# Nanobody edits against a bacterial RidA family protein

The target is a bacterial RidA family protein.

Target sequence: MGAQTQAVMRNIEVALKAVSAGWGDVVRRTIYTLHPTEFEVITAAIESVWGSQEHPAQTIIGVTGLAVSGLLIEIDVTAAVTRLVM

Starting nanobody (VHH), numbered sequentially along the chain: QVQLVESGGGSVQAGGSLRLSCAASGVTSGNYLLGWFRQAPGKQREFVAAISWDSGKTYYADSVKGRFTITRDNAKNTMYLQMDSLKPEDTAVYYCNALRFRGQQISKSYWGQGTQVTVSS

Computed backbone of the complex, before any changes:
């Protein structure tokens, strides 16, 4: 659980950087997992990557399966990006 | 307010032991997960161990499992990390962390200032 959660969060970090966004721009996290009651392990793994003291609203949803065999967790984020005015 | 103060860091030979303490003032009612994270120079911060403050359930990273033991003393509002069989790879700054939950929401996270652990070969 922990290692997959960290890997997902690092992939999200790459996606955020590609649009010049950071962790502070994230307004929502949605967590899909086979094991929603392992939320402490999931959250500790998120905290190891998360670069803000503020955490967005989050929802943890238990699912019966994910698209790839062996996958335990998938995470979506929504970011609100402020444009710089020249 | 939650305040976290680490102590017990230092230098030790490989195979030795250290005990870290985290004084967690203001951790009272509510659901808290207290834990240790570490960061070596030029590396990403990694999870080490955590303990649920109410239930006492413990969690460990695979790299420290069987060598490190996290405990709590609720009367002293203090968390401990006993580190045995230390390796040079355990050299890092160790941070105390606290997460306050409301249901599945994190209402706040708190970090200590860190304590240095150095393991010589």
């Amino acid at each position: 659980m922990g290692a997959q959660t960290q890997a997902v969060m690092r992939n999200i970090e790459v996606a955020l950087k590609a649009v010049s966004a950071g962790w502070g721009d994230v307004v929502r996290r949605t967590i899909y997992t086979l094991h929603p009651t392992e939320f402490e392990v999931i959250t500790a793994a998120i905290e190891s990557v998360w670069g803000s003291q503020e955490h967005p609203a989050q929802t943890i949803i238990g699912v019966t399966g994910l698209a790839v065999s062996g996958l335990l967790i998938e995470i979506d984020v929504t970011a609100a990006v402020t444009r710089l005015v020249m | 307010q939650v305040q976290l103060v680490e102590s017990g860091g230092g230098s030790v030979q490989a195979g030795g032991s250290l005990r870290l303490s985290c004084a967690a003032s203001g951790v009272t009612s509510g659901n808290y997960l207290l834990g240790w994270f570490r960061q070596a120079p030029g590396k990403q911060r990694e999870f080490v161990a955590a303990i649920s403050w109410d239930s006492g359930k413990t969690y460990y990273a695979d790299s420290v499992k069987g060598r490190f033991t996290i405990t709590r003393d609720n009367a002293k509002n203090t968390m401990y990390l006993q580190m045995d069989s230390l390796k040079p790879e355990d050299t890092a700054v160790y941070y105390c962390n606290a997460l306050r939950f409301r249901g599945q929401q994190i209402s706040k996270s708190y970090w200590g200032q860190g304590t240095q652990v150095t393991v010589s070969s």

The structures here are computed, and every statement about binding is inferred from them without any measurement.

1. Editing the nanobody's Leu33 to Asn, Gln104 to Trp and Ser109 to Tyr is predicted to impair binding greatly relative to the starting design, which remains the reference. In the reference, Leu33 in CDR1 rests against target Glu40. In CDR3, Gln104 hydrogen-bonds to target Gln58 and Ile60, and Ser109 to target Glu47, Gln53 and His55. Bulky rings may not fit these sites, but the candidate has no reliable pose to check.

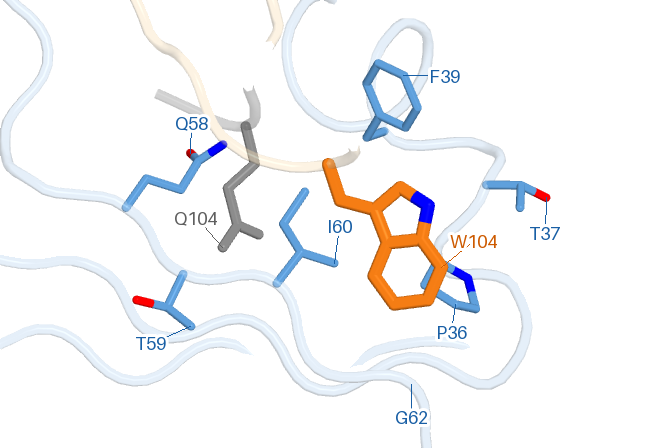
Gln104 to Trp near target Gln58, Thr59 and Ile60, with the old side chain gray, the new one orange and target residues blue. Dashes in these pictures mark polar contacts in a single prediction; some don't hold up in repeat predictions, and the text doesn't count them.

2. With Ser52 to His and Lys57 to Arg, both in CDR2, the candidate is superior by the score and becomes the reference. Ser52 only grazes target Glu40, and His52, Lys57 and Arg57 have no consistent target contact, so the contacts leave the gain unexplained.

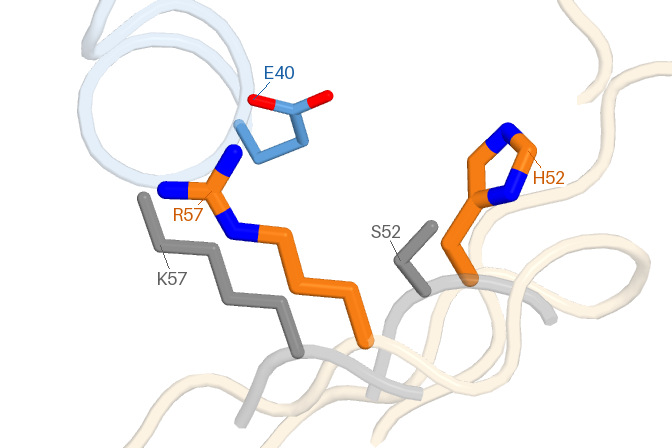
Ser52 to His and Lys57 to Arg, shown with target Glu40.

3. Leu33 to Ile and Ser109 to Asn make a candidate far inferior by the score. No trustworthy pose emerges. Isoleucine branches nearer the backbone than the leucine lying against target Glu40, and asparagine may be too long to repeat serine's hydrogen bonds to target Glu47 and His55. Either could be responsible.

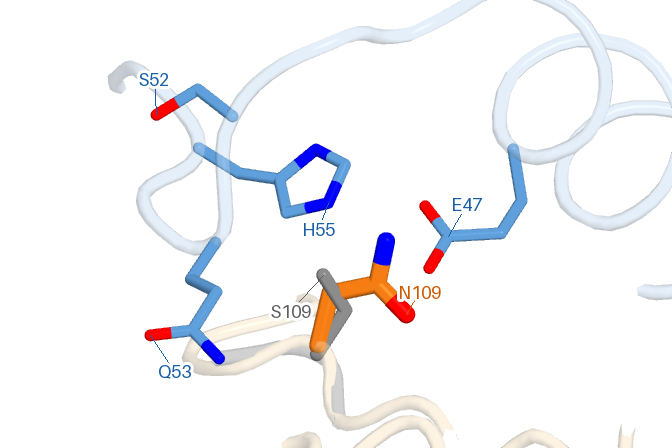
Ser109 to Asn, overlaid on the reference pose beside target Glu47, Gln53 and His55.

4. Tyr59 to Lys in CDR2, with Gln105 to Leu in CDR3, is predicted to impair binding severely. In the reference, Tyr59 lies against target Glu40 and hydrogen-bonds to it, while Gln105 bonds to the backbone of target Gln58. The edits remove a ring and an amide that leucine cannot imitate, and the model cannot place the candidate with confidence.

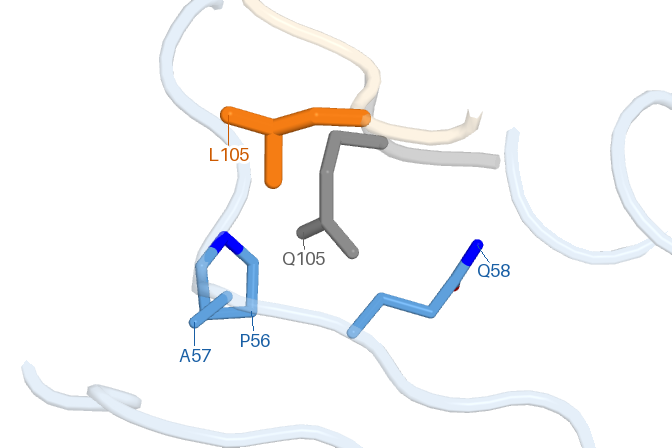
Gln105 to Leu, overlaid on the reference pose near target Pro56, Ala57 and Gln58.

5. The CDR3 edits Leu99 to Phe, Phe101 to Leu and Ser107 to Asn are far inferior by the score. Leu99 sits against target Glu47 and Phe101 against target Phe39 and Thr43, while Ser107 just brushes target Glu54. Exchanging the two hydrophobic shapes may spoil the fit along the target helix, though no dependable pose confirms this.

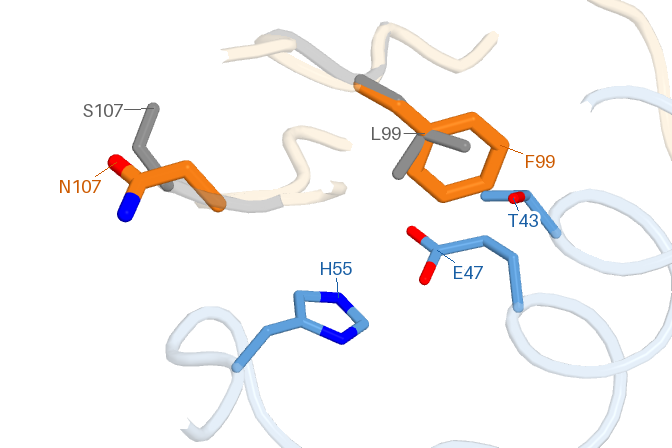
Leu99 to Phe and Ser107 to Asn, overlaid on the reference pose with target Thr43, Glu47 and His55.

6. Tyr59 to Phe together with Phe101 to Tyr is predicted to improve binding greatly, and both edits enter the reference. Phe59 still lies against target Glu40 but lacks the hydroxyl that bonded to it. Tyr101 keeps target Phe39 and lets go of Thr43. Around target Glu40, Leu33 drops away, His52 gains a hydrogen bond and close contact, and Arg57 forms a salt bridge. Losing the hydroxyl may free the carboxylate for these partners, although neither edit is tested alone.

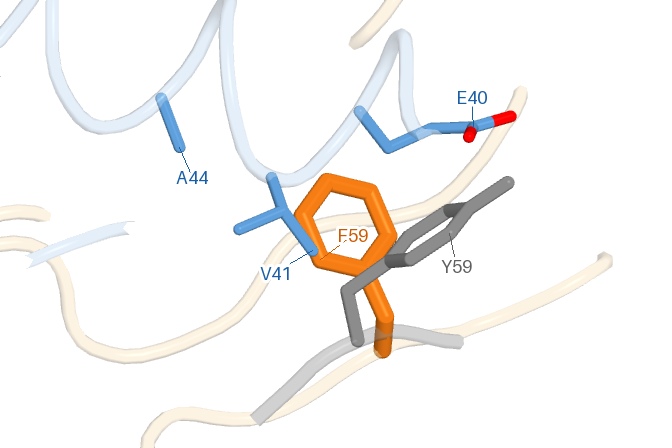
Tyr59 to Phe beside target Glu40, Val41 and Ala44.

7. Changing Arg57 to Lys and Tyr101 to Gly leaves the candidate far inferior by the score. Its pose is uncertain. Lysine keeps the charge but lacks the broad guanidinium of the arginine paired with target Glu40. Glycine removes the ring that meets target Phe39 and may also loosen CDR3.

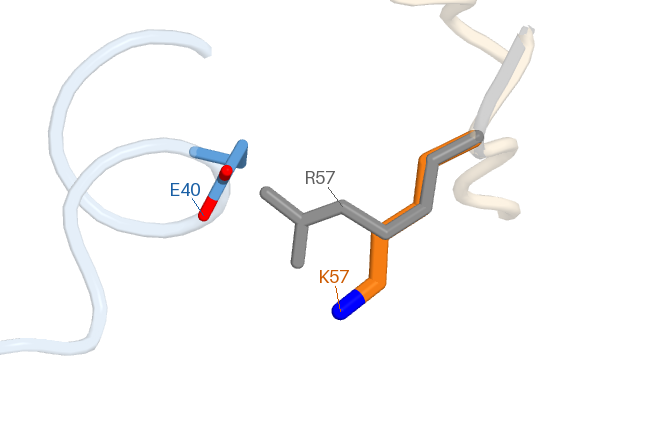
Arg57 to Lys, overlaid on the reference pose with target Glu40.

8. Ser107 to Arg and Lys108 to Arg, in CDR3, leave predicted binding about level, and the reference stands. Arg108 preserves lysine's salt bridge to target Glu54 and adds a hydrogen bond to target Gln53. Arg107 only skims the target loop and loses serine's backbone bond to target His55. The gains and losses may cancel.

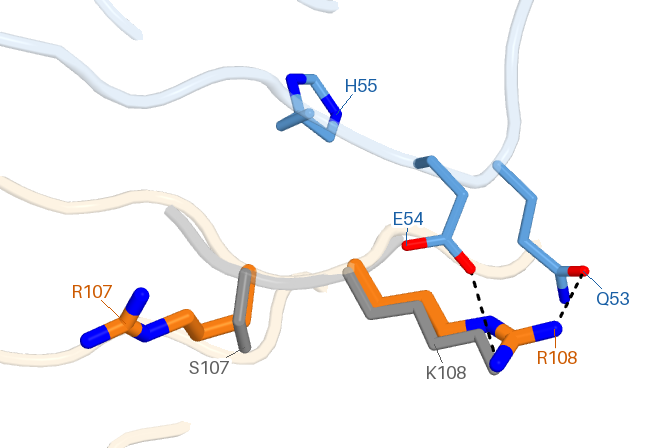
Ser107 to Arg and Lys108 to Arg beside target Gln53, Glu54 and His55.

9. A candidate carrying His52 to Tyr and Gln105 to Val is predicted to impair binding sharply. No reliable complex forms in the model. Tyrosine may be too long to reproduce histidine's hydrogen bond to target Glu40. Valine, like leucine in candidate 4, has no side-chain donor for the backbone of target Gln58.

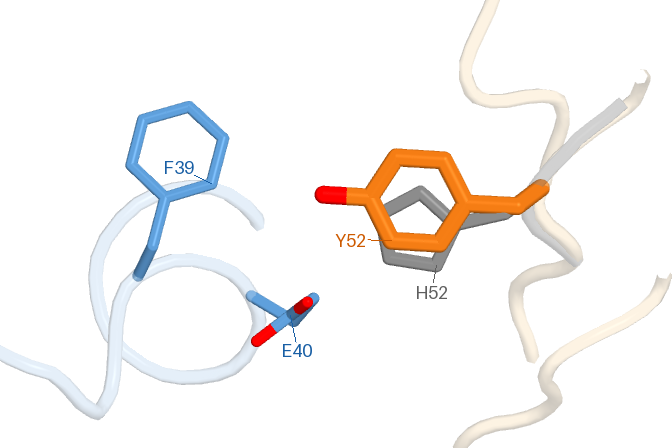
His52 to Tyr, overlaid on the reference pose near target Phe39 and Glu40.

10. Ile106 to Leu, Ser107 to Val and Tyr110 to Asp, all in CDR3, are superior by the score and are carried into the reference. Leu106 keeps isoleucine's contacts with target Thr43 and His55 and also reaches Phe39, perhaps because it branches farther from the backbone. Val107 retains the backbone bond to target His55, and Asp110 hydrogen-bonds to target Gln53, which tyrosine hardly met. Asn97 settles against target Glu47. The gain comes even though Lys108 loses its salt bridge to target Glu54 and Leu99 leaves target Thr43.

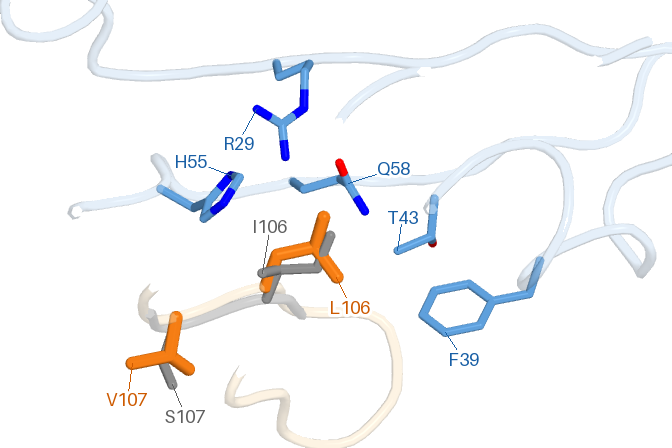
Ile106 to Leu and Ser107 to Val among target Phe39, Thr43, His55 and Gln58.

11. Tyr32 to Phe in CDR1, paired with Leu106 to Ile, is far inferior by the score. Neither residue at position 32 holds a lasting target contact. Ile106 no longer reaches target Phe39, Val107 loses its backbone bond to target His55, and framework Arg45 loses its bond to target Ser48. Leucine appears to fit better, although an indirect effect of Phe32 is possible.

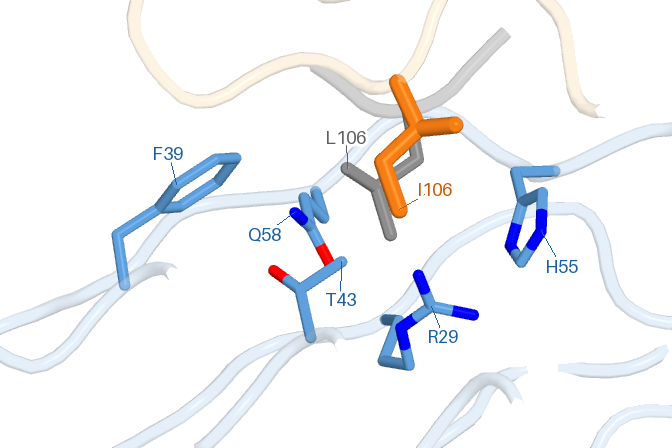
Leu106 to Ile among target Phe39, Thr43, His55 and Gln58.

12. Together, Asn97 to Leu, Leu106 to Pro and Ser109 to Gly in CDR3 are predicted to impair binding greatly. Leu97 lies against target Ala44 and Glu47 but cannot supply asparagine's hydrogen bond to the latter. Gly109 gives up serine's bonds to target Glu47, Gln53 and His55, and Pro106 trades target Phe39 for Gln58. Framework contacts shift too. Stripping polar partners from target Glu47 is plausibly costly.

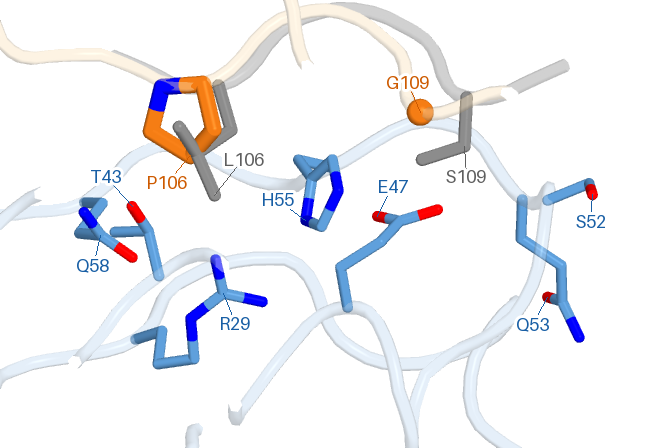
Leu106 to Pro and Ser109 to Gly with target Thr43, Glu47, His55 and Gln58.

13. By the score, Gln104 to Lys with Ser109 to Thr is far inferior. Lys104 makes only glancing contacts, losing glutamine's hydrogen bonds to target Gln58 and Ile60 and its contact with Thr59. Thr109 keeps serine's bonds and presses against target Glu47, while Asn97 sits less closely there. The lost hold on the target strand is the most visible cost, but threonine may contribute.

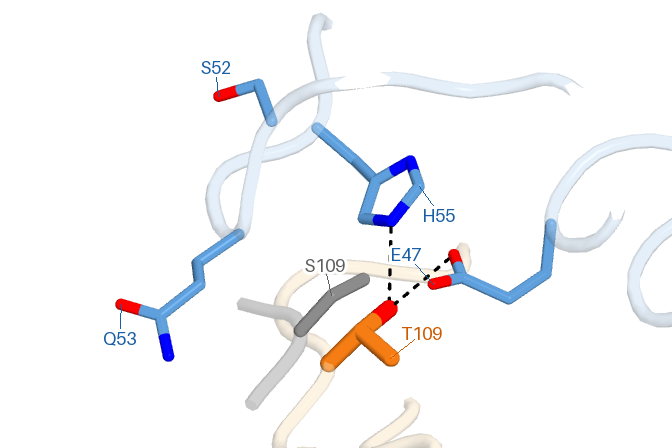
Ser109 to Thr beside target Glu47, Gln53 and His55.

14. Phe59 to Thr, Leu106 to Gly and Lys108 to Pro are predicted to impair binding severely. The edits remove the ring against target Glu40, the leucine among target Phe39, Thr43 and His55, and the lysine against target Gln53. Glycine and proline may also distort CDR3, but the pose is too uncertain to tell.

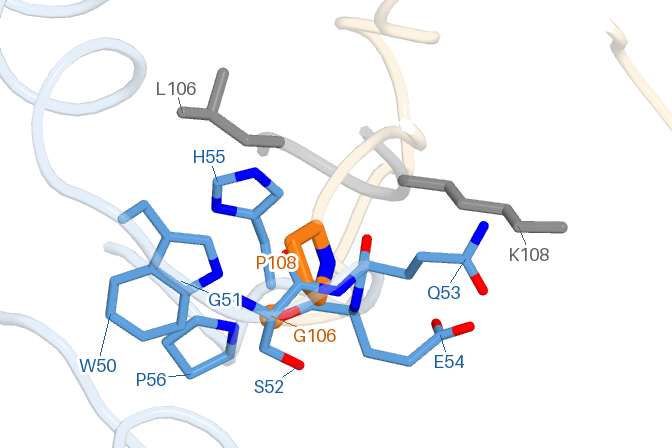
Leu106 to Gly and Lys108 to Pro, overlaid on the reference pose along target Trp50 to Pro56.

15. With Val107 to Ser and Ser109 to Thr, the candidate is inferior by the score. Both positions keep their hydrogen bonds, yet Asn97 and Leu99 lose hold of target Glu47 as Thr109 comes to lie against it. Since Asn97 also loosens in candidate 13, threonine's extra methyl may crowd this site. The effect of losing valine cannot be separated out.

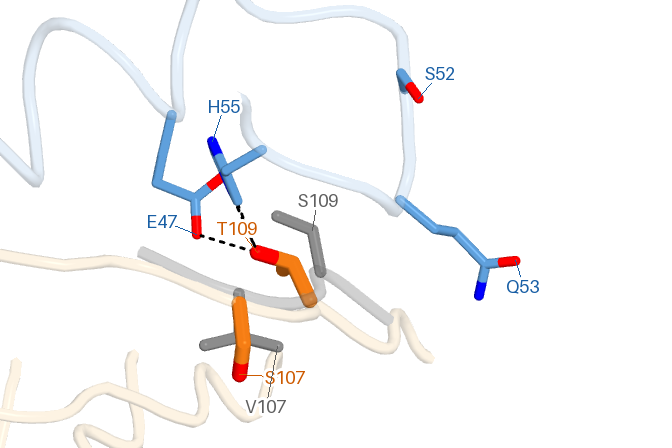
Val107 to Ser and Ser109 to Thr with target Glu47, Gln53 and His55.

16. His52 to Ser, combined with the CDR3 edits Arg100 to Glu and Leu106 to Ile, is predicted to impair binding. Ser52 loses target Glu40, and Arg57's salt bridge to it goes as well. Ile106 keeps only target His55, and Asn97 parts from target Glu47. Position 100 has no regular target contact either way. The weakened hold on both glutamates probably outweighs new contacts, such as framework Gln44's hydrogen bond to target Arg10.

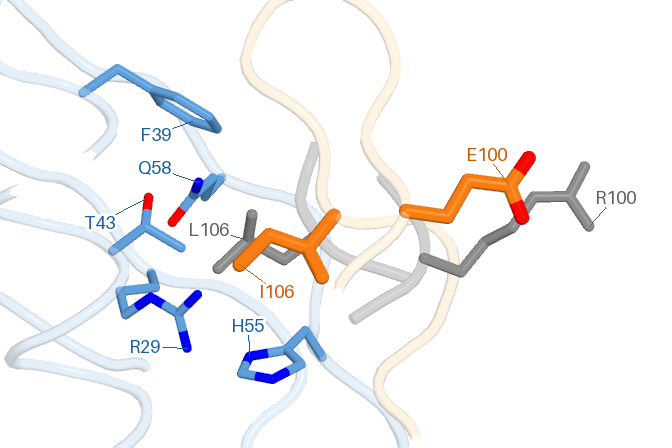
Arg100 to Glu and Leu106 to Ile, shown with target Phe39, Thr43 and His55.

17. The pair Asn97 to Met and Val107 to Pro is far inferior by the score. The model finds no convincing pose. Methionine cannot replace asparagine's hydrogen bond to target Glu47, and proline, which is rigid and lacks a backbone NH, may break the backbone pairing with target His55.

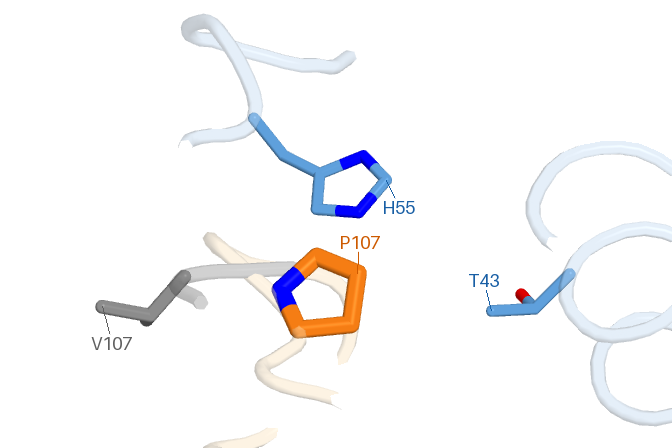
Val107 to Pro, overlaid on the reference pose near target Thr43 and His55.

The best design overall is candidate 10, far superior to the start by the score and with a confidently predicted interface. It carries Ser52 to His, Lys57 to Arg, Tyr59 to Phe, Phe101 to Tyr, Ile106 to Leu, Ser107 to Val and Tyr110 to Asp.

Final sequence: QVQLVESGGGSVQAGGSLRLSCAASGVTSGNYLLGWFRQAPGKQREFVAAIHWDSGRTFYADSVKGRFTITRDNAKNTMYLQMDSLKPEDTAVYYCNALRYRGQQLVKSDWGQGTQVTVSS

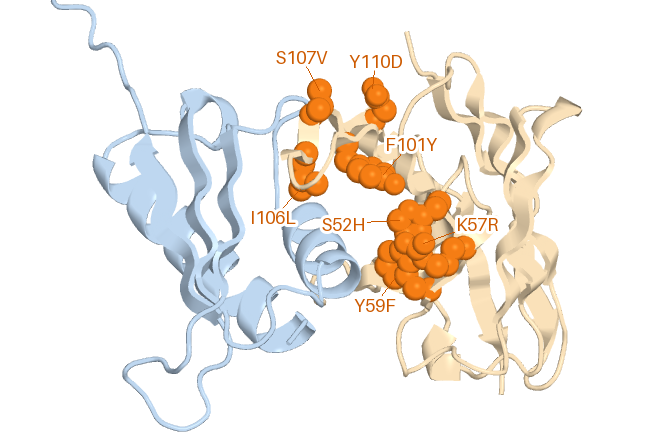
The whole final complex, with the target pale blue, the nanobody pale orange and side chains that differ from the start as orange spheres.

The predictions favor a binder that supplies polar partners to two glutamates on the target helix. Target Glu40 takes a hydrogen bond from His52, a positive charge from Arg57 and a plain aromatic ring from Phe59. Target Glu47 takes hydrogen bonds from compact Asn97 and Ser109, with Leu99 and Trp111 alongside. Framework Phe37 and Phe47 cover target Ala44, while Gln44 and Arg45 reach target Arg10 and Gln6, respectively.

Along CDR3, the predictions favor leucine at 106 against target Phe39, Thr43 and His55, and glutamines at 104 and 105 to bond with the target strand from Gln58 to Ile60. They also favor backbone pairing from Val107 and Ser109 to the target loop, with Asp110 bonding to target Gln53. Position 101 is aromatic in every reference, though Tyr101 is not among the final contacts.

The predictions disfavor hydrophobic replacements at 97 or 105, anything tried in place of Gln104 or Ser109, loss of the ring at 59, and glycine or proline in this CDR3. Because every candidate combines edits, these preferences for single positions remain inferences.